# Designing a nanobody against a DUF7668 domain

The target was a DUF7668 domain-containing protein from *Asticcacaulis endophyticus*.

Target sequence: MPLVWKGIFVEIVSRFISGDYALSSRPVGVCEITPDRAEFIAAQIASYGDDLIELSDETWSRSVYVWMDGYWEVIIDLCMKDQGVSDLALLAKIYEGEDEKFIFKVESVYVP

Starting nanobody, numbered sequentially along the chain: EVQLLESGGGLVQPGGSLRLSCAASGRLEDFLFVAWFRQAPGKERELVSEIIGNVFTDYADSVKGRFTISRDNSKNTLYLQMNSLKPEDTAVYYCNARGRRGGLVANYWGQGTLVTVSS

Predicted structure:
Amino acid sequence: MPLVWKGIFVEIVSRFISGDYALSSRPVGVCEITPDRAEFIAAQIASYGDDLIELSDETWSRSVYVWMDGYWEVIIDLCMKDQGVSDLALLAKIYEGEDEKFIFKVESVYVP
Amino acid sequence: EVQLLESGGGLVQPGGSLRLSCAASGRLEDFLFVAWFRQAPGKERELVSEIIGNVFTDYADSVKGRFTISRDNSKNTLYLQMNSLKPEDTAVYYCNARGRRGGLVANYWGQGTLVTVSS
């Protein structure tokens, strides 16, 4: 996982921890999440039975990314207070924008 | 190993409709993403539509309002309803499913079904 991508995802998860599931306050290049998807993400995290914490370095050894002929598909396991790295996954896409900038779009949180 | 088999392609006039099907040998709901891609002659393959996390659907701008993705989990089948077809929709359409296997993304593709939109 590229360091610039890791930094952006750390910031995204920090917004979720503070309760900003719509990413209304977000880094440059990160898309806002629609209200219905934000509500779904919040509910998935709340119902998991443990508290979301900041991404730890351990999650990066489990994260995956793949090129899909126009974007990167990214899967990152979220970290929980008592469990550490969990099976609750953040699903995201990364697009190449203009001027070699990346655009980050959170798609969902997947519950196994 | 999951196998994906597309069907329903064919020749259709502009303004016509087709319904594509993708039969899966495994449970489609076990994947993080299930999708339709297409590849027109001389072009790169592109995402047409997908179901994300078994909950949300997305469409490429070029097909919004004309195409509808759906699935029937009891039949392990993904569908693409294509209405108001245009010549630029001419392509081989591929079924795709992505899930996690160990430290990798398991990425399964069908062999494709040809859609030709021509008068």
């Amino acid at each position: 996982m590229p360091l610039v991508w890791k930094g952006i995802f750390v910031e995204i998860v920090s917004r979720f921890i503070s309760g900003d599931y719509a990413l209304s306050s977000r880094p440059v290049g990160v898309c806002e999440i629609t209200p219905d998807r934000a509500e779904f993400i919040a509910a998935q995290i709340a119902s998991y039975g443990d508290d979301l914490i900041e991404l730890s370095d351990e999650t990066w050894s489990r994260s995956v990314y793949v090129w899909m002929d126009g974007y990167w598909e990214v899967i990152i396991d979220l970290c929980m207070k008592d469990q550490g790295v969990s099976d609750l996954a953040l699903l995201a896409k990364i697009y190449e924008g203009e001027d070699e900038k990346f655009i980050f779009k959170v798609e969902s949180v997947y519950v196994p | 190993e999951v196998q994906l088999l597309e069907s329903g392609g064919g020749l259709v006039q502009p303004g016509g409709s087709l319904r594509l099907s993708c039969a899966a040998s495994g449970r489609l709901e076990d994947f993080l993403f299930v999708a339709w891609f297409r590849q027109a002659p001389g072009k790169e393959r592109e995402l047409v539509s997908e179901i994300i996390g078994n909950v949300f659907t997305d469409y490429a701008d070029s097909v919004k309002g004309r195409f509808t993705i759906s699935r029937d989990n009891s039949k392990n089948t993904l569908y693409l309803q294509m209405n108001s077809l245009k010549p630029e929709d001419t392509a081989v359409y591929y079924c795709n499913a992505r899930g996690r296997r160990g430290g990798l993304v398991a990425n399964y593709w069908g062999q494709g079904t040809l859609v030709t939109v021509s008068s």

Every structure and effect on binding described here was computed, not measured.

## 1. D58→P

Consider D58→P, in the binder's CDR2. The aspartate formed a salt bridge with target R37 and lay near the like charge of target E107. The substitution was predicted to worsen binding greatly and was discarded. The mutant could not be placed reliably on the target. Proline restricts the backbone and lacks an amide hydrogen, so it may have distorted CDR2.

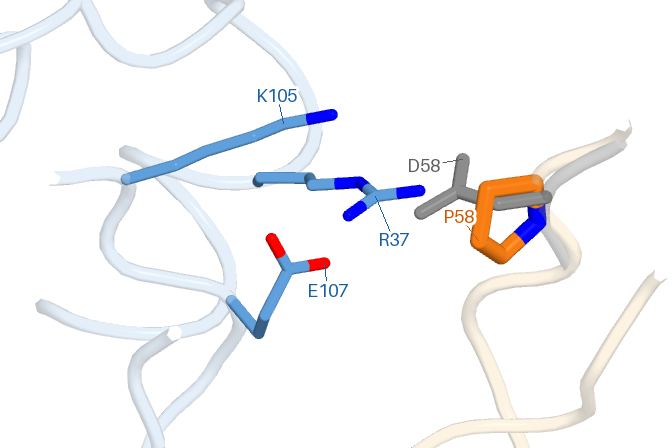
D58→P overlaid on the earlier pose, with the old side chain gray, the new one orange and target R37, K105 and E107 blue. Dashes in these pictures mark polar contacts in a single prediction; some don't hold up in repeat predictions, and the text doesn't count them.

## 2. G103→L

G103 in CDR3 only grazed target V64. With leucine in its place, the binder was predicted to match the current lead, still the starting design, which was retained. The leucine rested against target R62, but this probably peripheral contact added little.

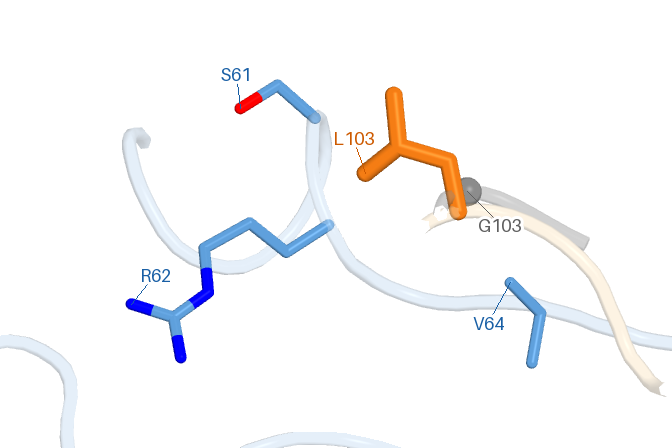
G103→L near target S61, R62 and V64.

## 3. F56→L

F56→L replaced a CDR2 ring that lay against R37 and F40 on a target helix. The computed effect was strongly unfavorable, and phenylalanine stayed. No dependable pose emerged for the mutant. Leucine is also hydrophobic, but it probably could not replace the broad, flat face that a ring offers to arginine and phenylalanine.

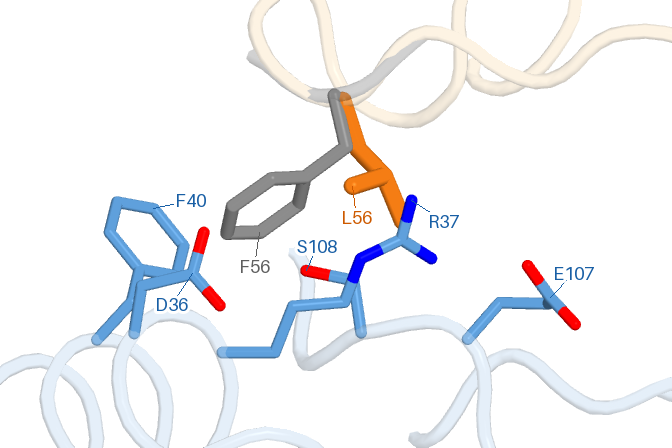
F56→L overlaid on the earlier pose, with target D36, R37, F40, E107 and S108.

## 4. G53→V

Consider G53→V, at a CDR2 position that had only brushed target Y110. It was predicted to improve binding, and the mutant became the current lead.

Valine nestled against target F40, S108 and Y110, apparently filling space that glycine had left between the helix and a strand. The binder's T57 gained a backbone hydrogen bond to target R37 and its D58 a salt bridge to target K105, although its L32 lost contact with target I75.

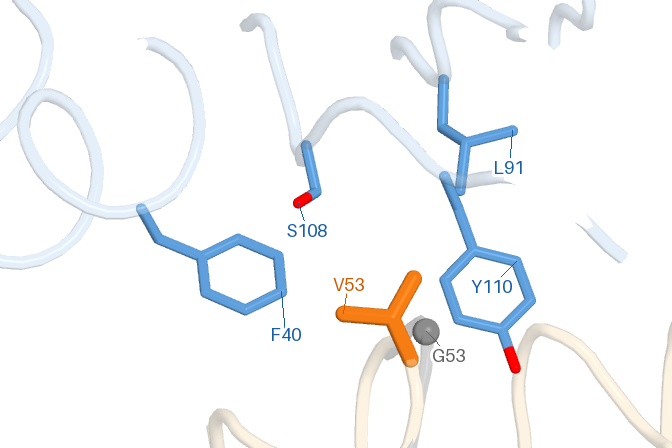
G53→V among target F40, L91, S108 and Y110.

## 5. R100→Q

R100 in CDR3 formed a salt bridge with target D77, lay against I75 and hydrogen-bonded to the backbone of R62. With glutamine in its place, the binder was predicted to underperform the current lead, so arginine stayed.

Glutamine held no lasting contact, probably because it is shorter and uncharged. The binder's F37 also left target Y71, and new contacts from its R98 to target E73 and its R101 to target P112 did not compensate.

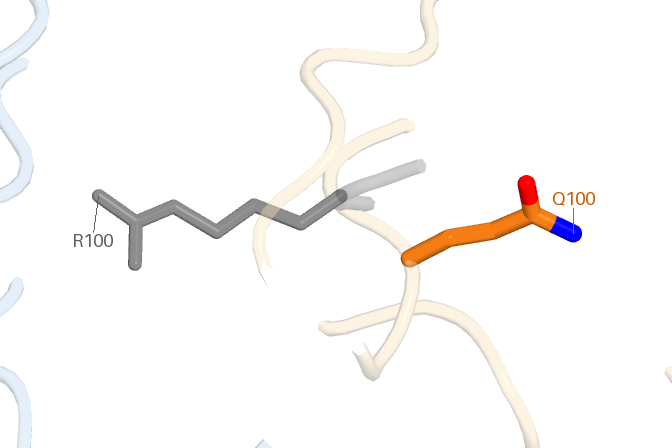
R100→Q, with the old binder overlaid on the new pose and no target residue close enough to draw.

## 6. V55→Y

V55→Y enlarged a CDR2 side chain that touched target F40. It had essentially no predicted effect and was not adopted. Tyrosine still met F40 but found no further partner, and the bridge from binder D58 to target K105 disappeared. The added ring apparently offered little that valine did not.

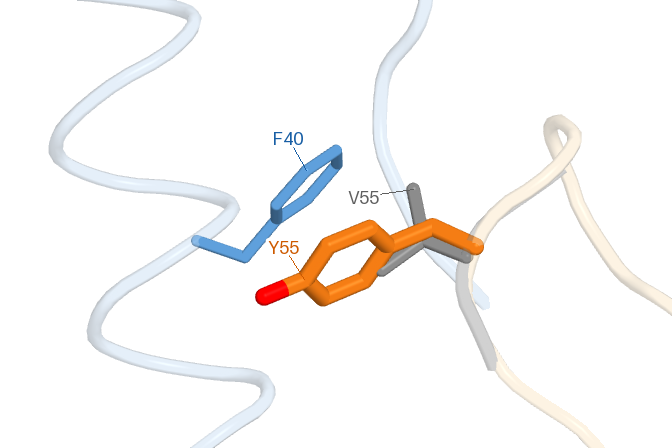
V55→Y beside target F40.

## 7. V55→R

Consider V55→R, which put a charge at the same contact with target F40. It was predicted to leave binding about the same, and valine stayed. Arginine also leaned on F40 and formed no salt bridge. Three such different residues performing alike suggested a partly exposed position.

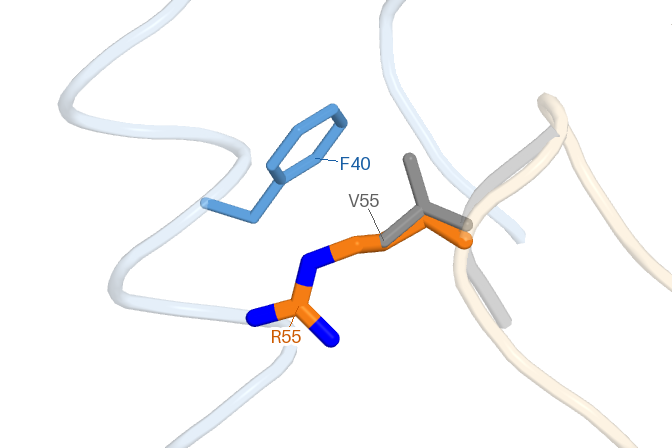
V55→R beside target F40.

## 8. E50→K

E50 in CDR2 paired with target K93 but sat near the like charge of E107. With lysine in its place, the binder was predicted to match the current lead, which was kept.

Lysine formed salt bridges with target E73 and E107 and a hydrogen bond with Y71. Elsewhere, binder L32 reached target P112, and binder R100 approached the like charge of target R62. Because this target patch carries both charges, the reversal may simply have traded one set of attractions and repulsions for another.

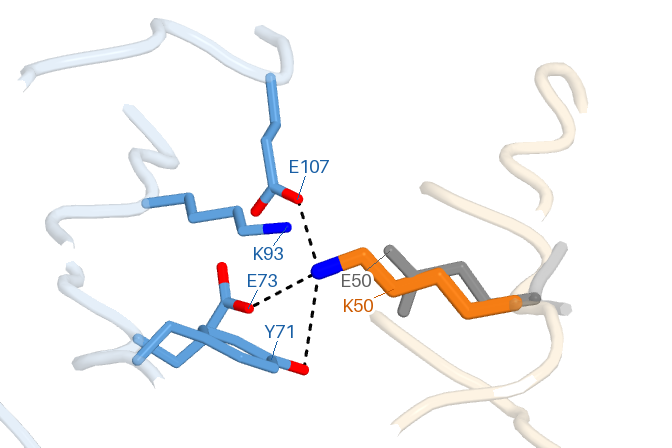
E50→K among target Y71, E73, K93 and E107.

## 9. V105→L

V105→L lengthened a CDR3 side chain that rested on target V64. The predicted effect was favorable, and the mutant became the current lead. Leucine contacted target V66, E73 and I75 instead. Its extra reach probably let it cover more of these largely hydrophobic strands.

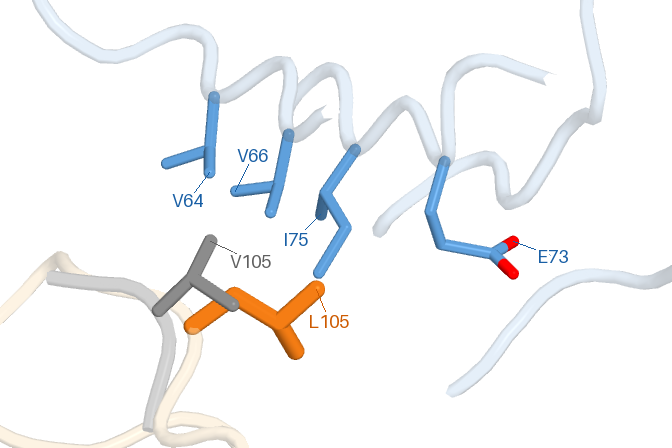
V105→L with target V64, V66, E73 and I75.

## 10. V53→F

Consider V53→F, which enlarged the valine lodged against target F40, S108 and Y110. It was predicted to worsen binding sharply and was discarded.

Phenylalanine kept S108 and Y110 but exchanged F40 for L91. Binder F56 lost contact with target D36, and binder T57 lost its hydrogen bond to target R37, while binder L105 picked up target V64. The ring was probably too large and pushed CDR2 away from the helix.

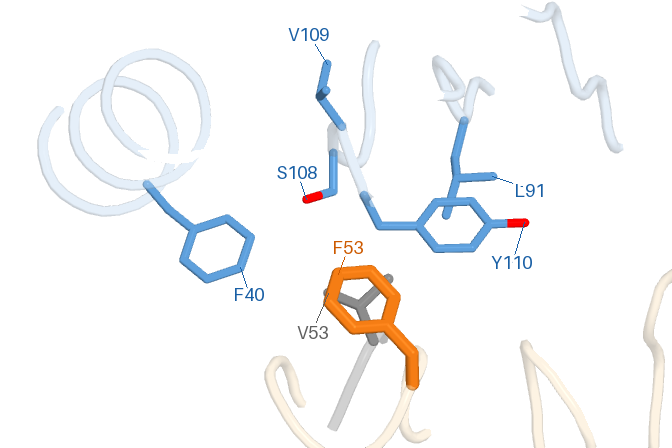
V53→F among target F40, L91, S108, V109 and Y110.

## 11. T57→S

T57 in CDR2 hydrogen-bonded through its backbone to target R37. With serine in its place, the binder was predicted to perform like the current lead, and threonine stayed. Serine only skimmed R37, and binder L105 slipped off target I75. Neither contact seemed essential.

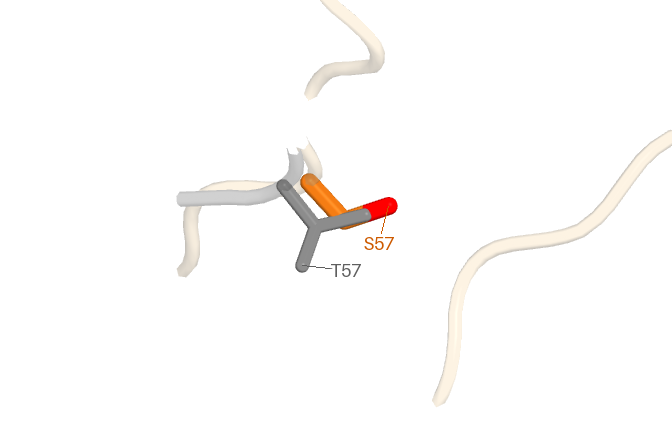
T57→S, with no target residue close enough to draw.

## 12. G103→D

G103→D added an acid where CDR3 lightly touched target R62 and V64. The computed effect was negligible, and glycine stayed.

Aspartate found no stable partner. Binder R100 lost target I75 and its salt bridge to D77, and binder L105 lost target V66. Meanwhile, binder L32 and R101 gained target P112, and binder R98 lay closer against target E73. These shifts may have offset one another, and they suggested that the D77 bridge alone did not explain arginine's advantage over glutamine at position 100.

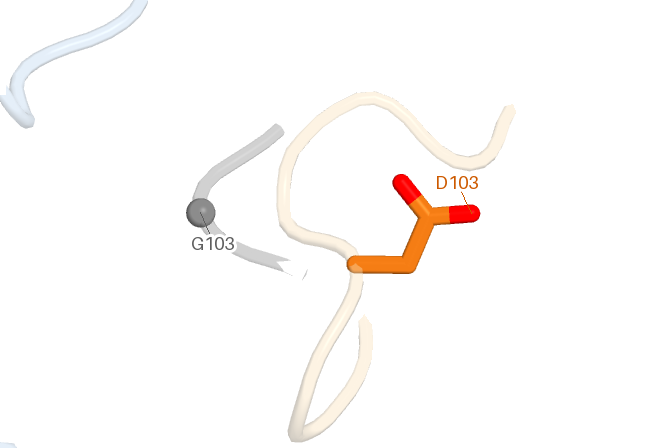
G103→D, with the old binder overlaid on the new pose and no target residue close enough to draw.

## 13. N96→I

Consider N96→I, at the base of CDR3, where asparagine made only glancing contact with target M68. It was predicted to weaken binding severely and was discarded.

Isoleucine made no persistent target contact. Binder R98 lost its hydrogen bond to target Y71, binder L105 moved from target E73 to V64, and binder R100 neared the like charge of target R62. These modest changes did not explain so large a loss. Asparagine may have helped shape the loop from within the binder.

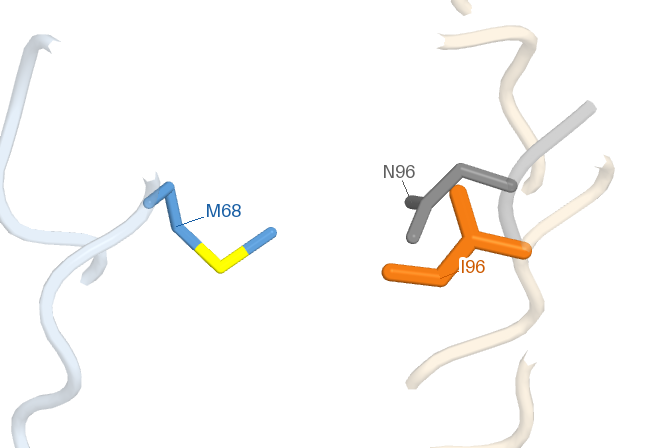
N96→I near target M68.

## 14. L32→A and R100→K

This mutant carried two substitutions. L32 in CDR1 had lain against target Y110, while R100 in CDR3 had touched target I75 and paired with D77. With alanine and lysine in place, the binder was predicted to outperform the current lead, and both were carried forward.

A32 touched target L91 as well as Y110. K100 kept I75 and the D77 bridge, added V64 and P112, and hydrogen-bonded to the backbone of target R62 and, through its own backbone, to target Y110. Binder L105 traded target E73 and I75 for V64, and binder E50 moved away from the like charge of E73. Slimmer side chains may have let both loops settle closer, but neither substitution was tested alone, so neither could be given the credit.

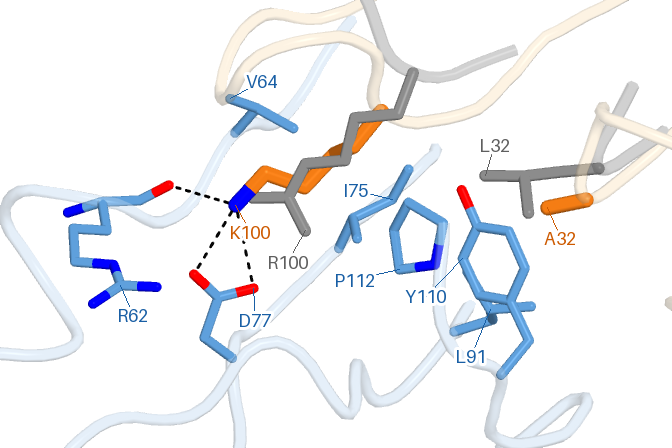
L32→A and R100→K with target R62, V64, I75, D77, L91, Y110 and P112.

## 15. D58→T

D58→T removed an aspartate that now bridged to both R37 and K105 of the target, while lying near its E107. The predicted effect was neutral, and aspartate stayed.

Threonine only grazed R37, and the hydrogen bond from binder T57 was lost too. Relief from the repulsion by E107 may have offset the missing salt bridges. Since the charge was dispensable here, the earlier cost of proline more likely arose in the backbone.

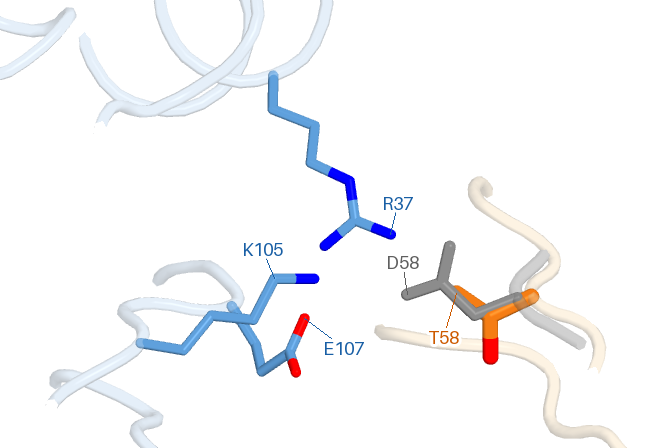
D58→T with target R37, K105 and E107.

## 16. R98→N

Consider R98→N in CDR3. Arginine lay against target M68 and E73, formed a salt bridge with E73 and hydrogen-bonded to Y71, but sat near the like charge of K93. The substitution was predicted to leave binding much as it was and was not adopted.

Asparagine kept only a hydrogen bond to E73. Arginine's contacts may have been balanced by repulsion from K93 and the cost of burying a charge.

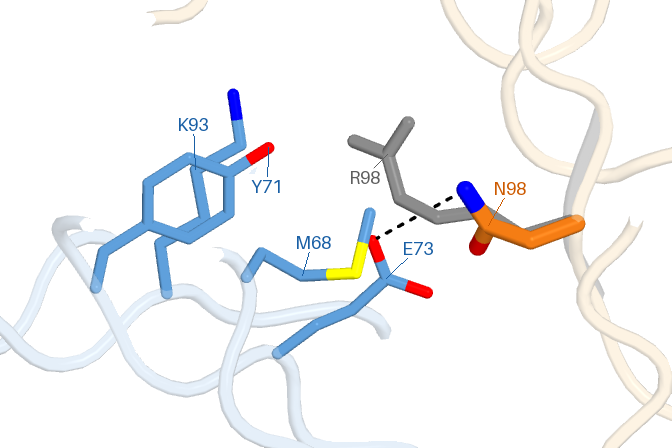
R98→N among target M68, Y71, E73 and K93.

## 17. T57→D

T57 still made its backbone hydrogen bond to target R37. With aspartate in its place, the binder was predicted to match the current lead, which was retained. Aspartate made only faint contact with R37 and formed no salt bridge, suggesting that this side chain pointed away from the target.

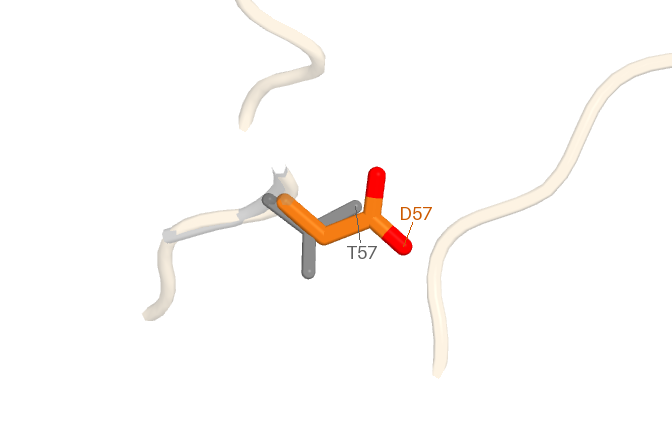
T57→D, with no target residue close enough to draw.

## What the target favors

The best design combined L32→A, G53→V, R100→K and V105→L. It was predicted to bind far better than the starting nanobody, with a confidently modelled interface.

Final sequence: EVQLLESGGGLVQPGGSLRLSCAASGRLEDFAFVAWFRQAPGKERELVSEIIVNVFTDYADSVKGRFTISRDNSKNTLYLQMNSLKPEDTAVYYCNARGKRGGLLANYWGQGTLVTVSS

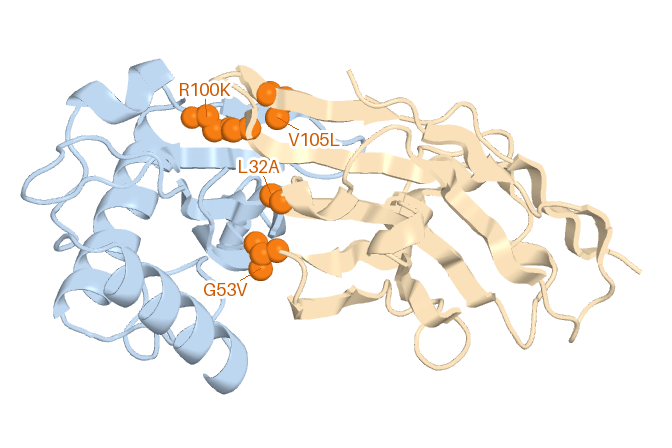
The final complex, with the target pale blue, the binder pale orange and the side chains that differ from the start as orange spheres.

The predictions favored closely fitted nonpolar side chains. In CDR2, they favored an aromatic ring at position 56 against the target helix bearing R37 and F40, and valine at 53 against target F40, S108 and Y110. In CDR3, they favored leucine at 105 over target V64 and V66, and a long, positive side chain at 100 reaching toward target I75 and D77. Lysine there was favored together with alanine at 32. The binder's F33, I52 and framework residues F37, R45, L47 and W109 also contacted the target, the last four along its M68–Y71 loop, but were never varied.

Binder positions 50, 55, 57, 58, 98 and 103 tolerated quite different side chains, and adding or removing salt bridges near the target's mixed charges made little computed difference. The predictions argued against proline at 58, leucine at 56, phenylalanine at 53, glutamine at 100 and isoleucine at 96, where the original asparagine seemed to matter despite scarcely reaching the target.